Side-chain variants of a nanobody against ferredoxin

A tryptophan on a helix of ferredoxin lay at the center of the site addressed by this nanobody, flanked by small and aliphatic side chains and by several basic ones. Single mutations were tried in turn, each on the best design so far, termed the parent. All structures were generated by modelling, and the effects on binding were predicted from those interfaces rather than measured.

Ferredoxin target sequence: MRLSMEEKQALYDYACPNHCNTVTRLKWVTALTVDPERKHRMLALARKIDTEEMEQCYPCFYRCLRSEMERYQQAKQYLHLVEAGTDYEEDMYDEAV

Starting nanobody sequence: QWQLVESGGGLVQAGGSLRLSCTASGFTISTYYMGWYRQTAGNEREWVAFITNKGKPDYADSVKGRFTISRDNAKNTVYLQMNSLKPEDTAVYYCAAIDSSEDDYAAFEDIYWGQGTPVTVSS

Structure prediction before any mutation:
């Protein structure tokens, strides 16, 4: 499965340890999204997660995603502190393949 | 004709509590996931909570520990108990239903509520 950084951030914001509840959260967020392009991207994400394959591996997927995003956030904070007084660098974790 | 009617909103001081109600007519909520969302002027709708047809709740991180969703299928009603309210909880609150089957996500948008119930939390 290929997830963009936008998709990873959305899952970090909304996903929970329970696969069924995560799918339900993504359905609610999709239904409530007004911007058509964002709604389409959120719908596509919901469909990626709402699969039998994802259900089977979900506990591992969830823990790995949380760990990856936590490390990403910590790395961003550290880099920002080292470069105090400069413009922010580009995100080190661009689109993932 | 399907209808969801929200009530129980009002003005409350920070730290206070309100209980919102949502009563359905024209359909039975027993097989639906029921939820609440809220909206402030100029912002997108924010999901707040849902409760499954089996009664299992889930909450947005911003309200977890302060809000409690519940359902009473015999009264065809869903509640949102809001405690420890903050000024940032100020919004119009809307009730919604999602078919628990694999029906299209647009099922939520087929149920429109005419007004919502406004909640204002003063500092």
């Amino acid at each position: 499965m290929r997830l963009s950084m936008e998709e990873k951030q959305a899952l970090y914001d909304y996903a929970c340890p329970n696969h069924c509840n995560t799918v339900t959260r993504l359905k609610w967020v999709t239904a409530l999204t007004v911007d058509p392009e964002r709604k389409h991207r959120m719908l596509a994400l919901a469909r990626k997660i709402d699969t039998e394959e994802m259900e089977q591996c979900y506990p591992c997927f969830y823990r790995c995603l949380r760990s990856e995003m936590e490390r990403y956030q910590q790395a961003k904070q550290y880099l920002h502190l080292v470069e105090a007084g400069t413009d922010y660098e580009e995100d080190m974790y661009d689109e993932a393949v | 004709q399907w209808q969801l009617v929200e009530s129980g909103g009002g003005l409350v001081q920070a730290g206070g509590s309100l209980r919102l109600s949502c009563t359905a007519s024209g359909f039975t909520i027993s097989t639906y996931y029921m939820g609440w969302y809220r909206q402030t002027a100029g912002n997108e709708r924010e999901w707040v909570a849902f409760i499954t047809n089996k009664g299992k709740p889930d909450y947005a991180d911003s309200v977890k520990g302060r809000f409690t969703i519940s359902r009473d299928n015999a009264k065809n009603t869903v509640y949102l108990q809001m405690n420890s309210l903050k000024p940032e909880d100020t919004a119009v609150y809307y009730c919604a239903a999602i078919d628990s089957s694999e029906d299209d996500y647009a099922a939520f948008e087929d149920i429109y509520w005419g007004q919502g119930t406004p909640v204002t939390v003063s500092s």

Residues are numbered sequentially along each chain, not by an antibody scheme. In the starting model, the tryptophan, target W28, was surrounded by binder W47, F50, A96, I98 and F108. Nearby, target R25 lay against binder W47 and F50 and formed a salt bridge with binder D58. The nanobody framework also covered target L32 with Y37 and R45, and paired its E44 with target R38.

Trial 1 introduced Y33W in CDR1, and the prediction was essentially unchanged. The tyrosine had rested on target T24, whereas the larger indole lay against target W28, and binder R45 lost its contact with target L32. One set of packing interactions appeared to have been traded for another of similar worth, and the starting design remained the parent.

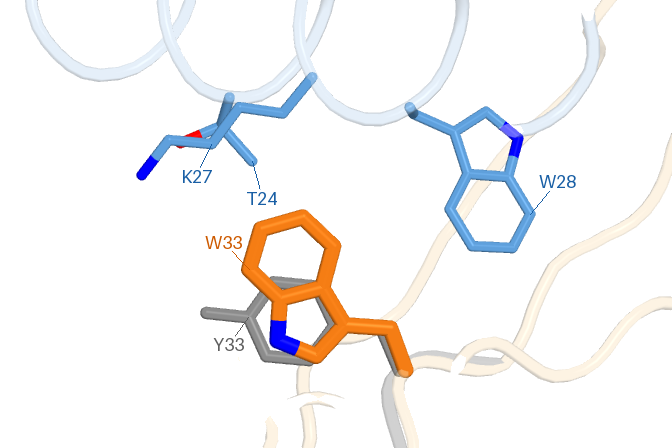
Y33W near target T24, K27 and W28, with the old binder laid onto the new pose and the old side chain in gray, the new one in orange and target residues in blue. These views use one predicted model apiece and draw its polar contacts as dashes; only those that persist from model to model count as bonds in the text.

In trial 2, Y33I came out about level with the parent. Isoleucine kept the contact with target T24 and also reached W28, while the salt bridge between binder E44 and target R38 was lost. A branched aliphatic group could apparently stand in for the ring here, but the mutation was not carried forward.

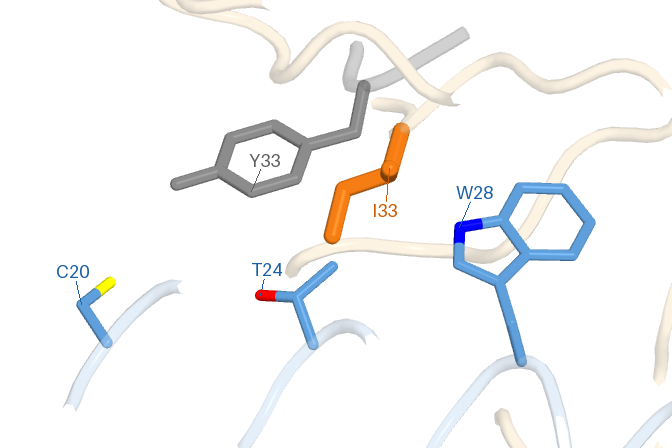
Y33I with target C20, T24 and W28.

The CDR3 mutation I98M, in trial 3, was favored by the calculation. Isoleucine had packed against target W28 alone, and methionine held that contact while extending to target K27. Its longer, flexible side chain was probably better able to reach both the indole and the aliphatic stem of the lysine. This variant became the parent.

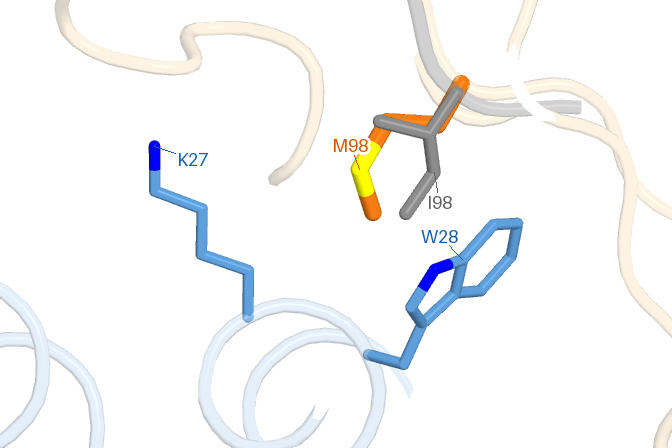
I98M with target K27 and W28.

Trial 4 tested D58Y in CDR2, which came out far behind in the prediction. The aspartate had formed a salt bridge with target R25, and with tyrosine in its place the complex could not be modelled reliably. Loss of the charge pair, perhaps compounded by the bulk of the ring, was a likely cause. D58 was retained.

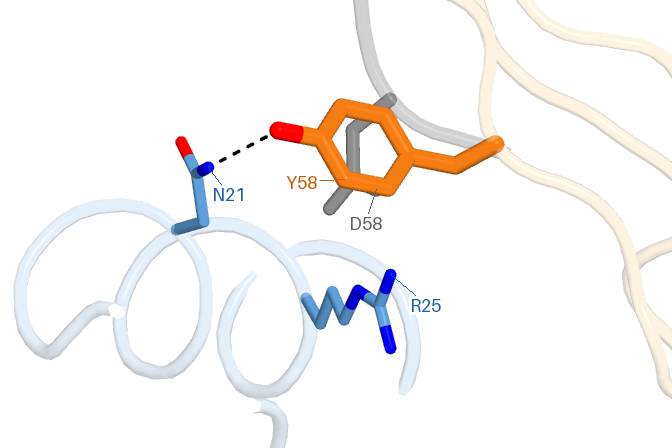
D58Y with target N21 and R25.

At the neighboring CDR2 position, Y59E was expected to help in trial 5. Both tyrosine and glutamate made a backbone hydrogen bond to target R25, so the direct contact did not account for the gain. Elsewhere, however, binder D61 acquired a salt bridge with R25. The mutation may have acted indirectly, by letting D61 approach or by making the surroundings of the arginine more negative. E59 joined M98 in the parent.

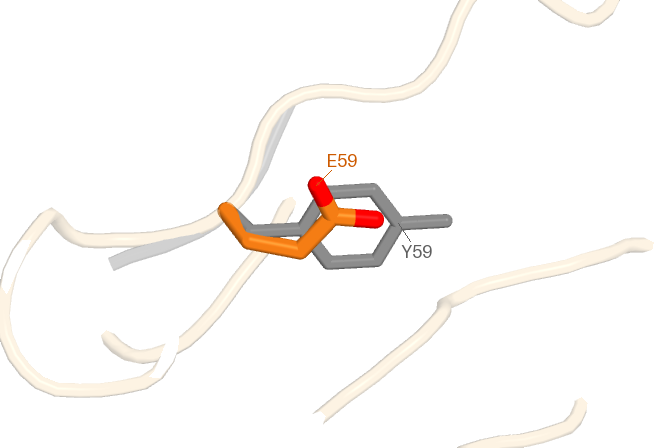
Y59E, with no target residue close enough to be drawn.

Trial 6 returned to CDR1 with Y33H, which the calculation strongly disfavored. Whereas the parent's tyrosine packed against target T24, the histidine variant had no dependable placement on the target. Tryptophan and isoleucine had been tolerated, albeit in an earlier parent, which suggested that the greater polarity of histidine mattered more than its shape. The parent kept Y33.

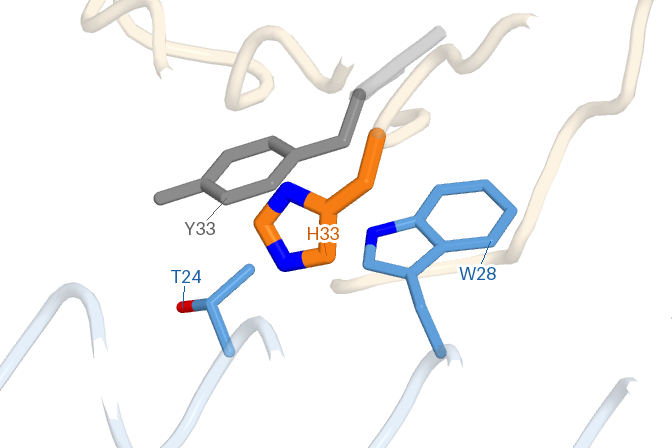
Y33H with target T24 and W28.

D58K, in trial 7, was expected to hurt binding severely. In the parent, this CDR2 aspartate touched target N21 as well as pairing with R25, but no trustworthy complex was obtained with lysine. Reversing the charge would set a cation beside the arginine. Together with D58Y, the result pointed to a need for an acidic residue here, and the mutation was discarded.

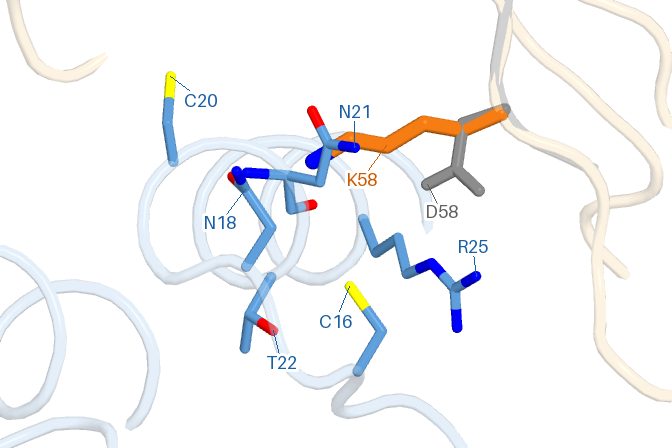
D58K laid onto the earlier design's pose, with target residues including N18, N21, T22 and R25.

In trial 8, M98Q in CDR3 fell behind the parent in the prediction. Glutamine stayed against target W28 but lacked the contact that methionine had made with K27. The two side chains are similar in length, so the polar amide was probably a poorer partner than the thioether for this largely nonpolar surface. Methionine was kept.

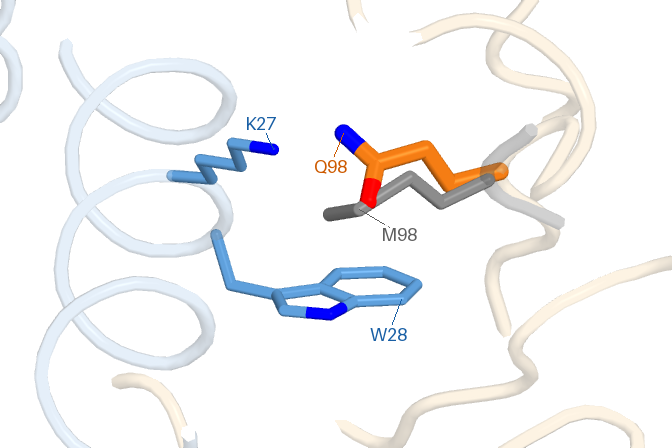
M98Q with target K27 and W28.

The calculation disfavored F50M, the CDR2 mutation of trial 9. Phenylalanine had spanned target N21, T24, R25 and W28 along one face of the helix, while methionine reached only T24 and W28. A new contact between binder I111 and target A31 did not make up the difference. The broad, flat ring seemed to cover this face better than a flexible chain could, and F50 stayed.

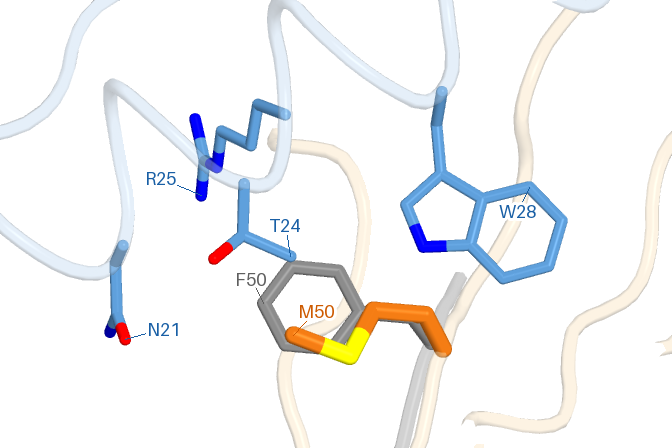
F50M with target N21, T24, R25 and W28.

Trial 10 placed G35E in CDR1, and the variant trailed the parent by a wide margin in the prediction. The glycine had only grazed target W28, and the glutamate variant could not be positioned with confidence. There was probably little room for a side chain here, particularly a charged one that would be buried beside the indole. The parent was unchanged.

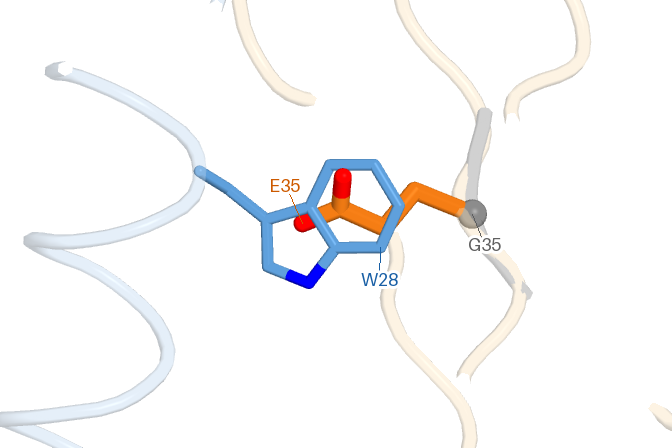
G35E laid onto the earlier design's pose, with target W28.

S100L in CDR3, tested in trial 11, came out far ahead in the prediction. Serine had made no consistent contact with the target, whereas leucine packed against K27, presumably along its methylene groups. Other CDR3 contacts shifted as well: binder Y105 gained target D50, binder F108 gained target T30, and binder M98 gave up K27. Binder D103 also came near target D50, a potentially repulsive pairing. The benefit may therefore have reflected both the new hydrophobic contact and a resettling of the loop. L100 was carried forward with E59 and M98.

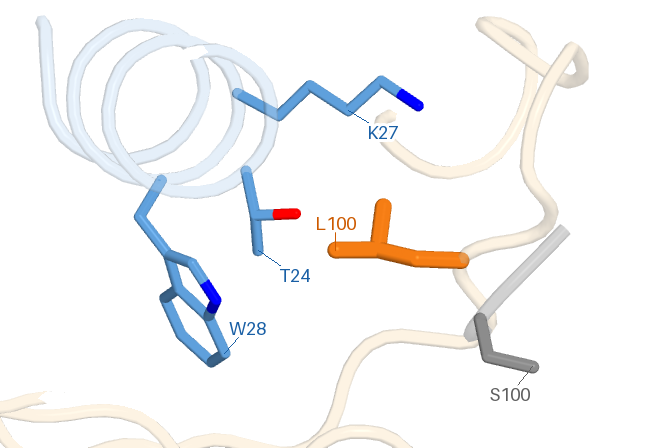
S100L with target T24, K27 and W28.

Trial 12 examined Y105D in CDR3, which made little difference to the prediction. The tyrosine had lain against target K27, L43, A46, R47 and D50 and had hydrogen-bonded to D50, while aspartate made no persistent contact. Binder D103 was no longer close to target D50, which may have offered some compensation, but the contacts did not readily explain why so much packing was dispensable. The parent retained Y105.

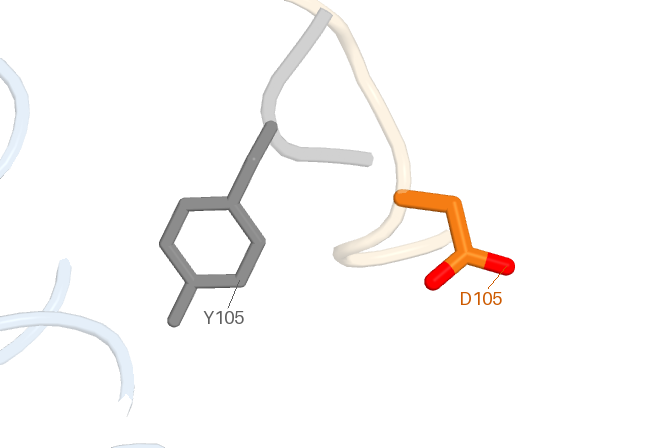
Y105D, with the old binder laid onto the new pose and no target residue near enough to be drawn.

In trial 13, the CDR2 mutation F50Q was heavily disfavored by the calculation. Like methionine, glutamine kept target T24 and W28 but lost N21 and R25. In addition, binder W47 came away from target W28, and target R25 lost both its hydrogen bond to the backbone of binder E59 and its salt bridge with binder D61. New contacts from binder Y33 and Y37 to target W28, and from binder M98 to target K27, did not offset these losses. The phenyl ring appeared to support the surrounding interface, and it was retained.

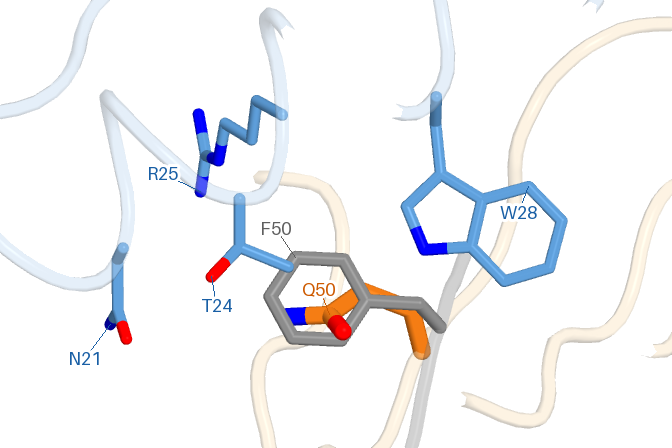
F50Q with target N21, T24, R25 and W28.

Y105E was expected neither to help nor to hurt in trial 14. Glutamate only brushed target R47, in place of the tyrosine's extensive packing and hydrogen bond, and the close approach of binder D103 to target D50 again disappeared. The agreement with Y105D suggested that this CDR3 tyrosine contributed less, on balance, than its contacts implied. The mutation was not adopted.

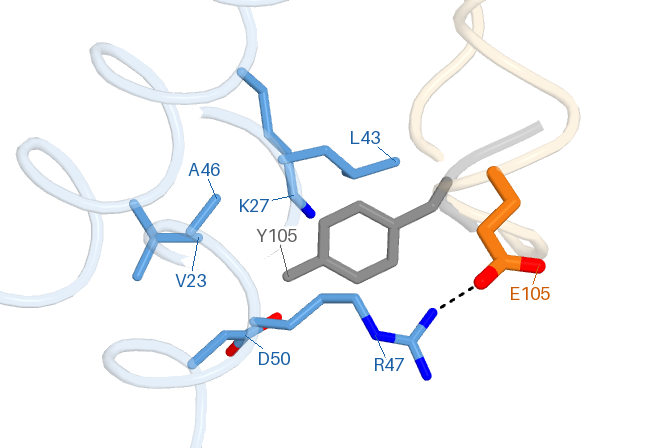
Y105E with target V23, K27, L43, A46, R47 and D50.

Trial 15 introduced E102L in CDR3 and left the prediction about where it had been. Glutamate had no stable contact with the target, and leucine made only a glancing one with K27. Unlike position 100, this position was probably too peripheral for a hydrophobic side chain to bury much surface. E102 remained in the parent.

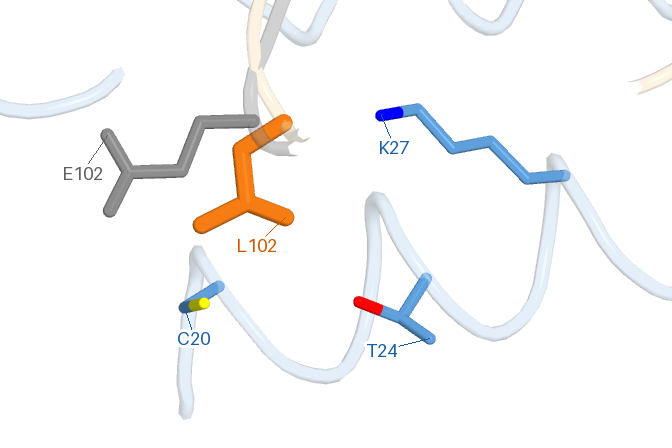
E102L with target C20, T24 and K27.

F50E, in trial 16, was expected to hurt greatly. The parent's CDR2 ring covered target N21, T24, R25 and W28, but the glutamate variant yielded no reliable binding geometry. Although a carboxylate could in principle pair with R25, losing the ring and burying a charge beside W28 presumably cost much more. The mutation was set aside.

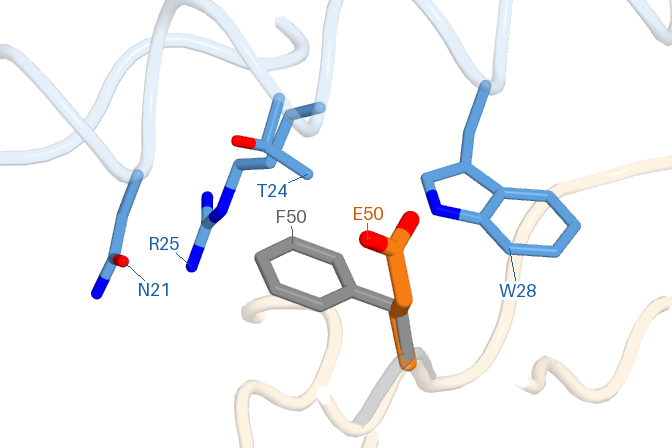
F50E laid onto the earlier design's pose, with target N21, T24, R25 and W28.

The best design of the series carried Y59E, I98M and S100L. It came out far ahead of the starting nanobody in the prediction, and its interface was modelled with confidence.

Final nanobody sequence: QWQLVESGGGLVQAGGSLRLSCTASGFTISTYYMGWYRQTAGNEREWVAFITNKGKPDEADSVKGRFTISRDNAKNTVYLQMNSLKPEDTAVYYCAAMDLSEDDYAAFEDIYWGQGTPVTVSS

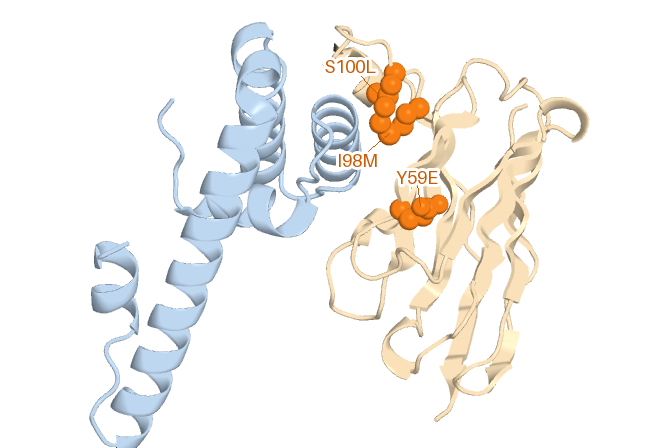
The final complex, with the target in pale blue, the binder in pale orange and the side chains that differ from the start as orange spheres.

Overall, the predictions favored a binder that enclosed target W28 in nonpolar side chains and met target R25 with acidic ones. In the final model, binder W47, F50, A96 and M98 surrounded the tryptophan. Phenylalanine was preferred to every replacement tried at position 50, and methionine to isoleucine or glutamine at 98. At the arginine, binder D58 and D61 supplied the salt bridges, with glutamate favored over tyrosine at 59. The largest predicted gain came from binder L100 against target K27. The framework contacts of Y37, R45 and W113 with target L32, and of E44 with target R38, were present but not probed by mutation.

Binder position 33 accepted tyrosine, tryptophan or isoleucine, and positions 102 and 105 were indifferent to the changes tried. The calculation argued against histidine at 33, a polar or charged side chain at 50, glutamine at 98, replacement of the acid at 58, and glutamate in place of the glycine at 35.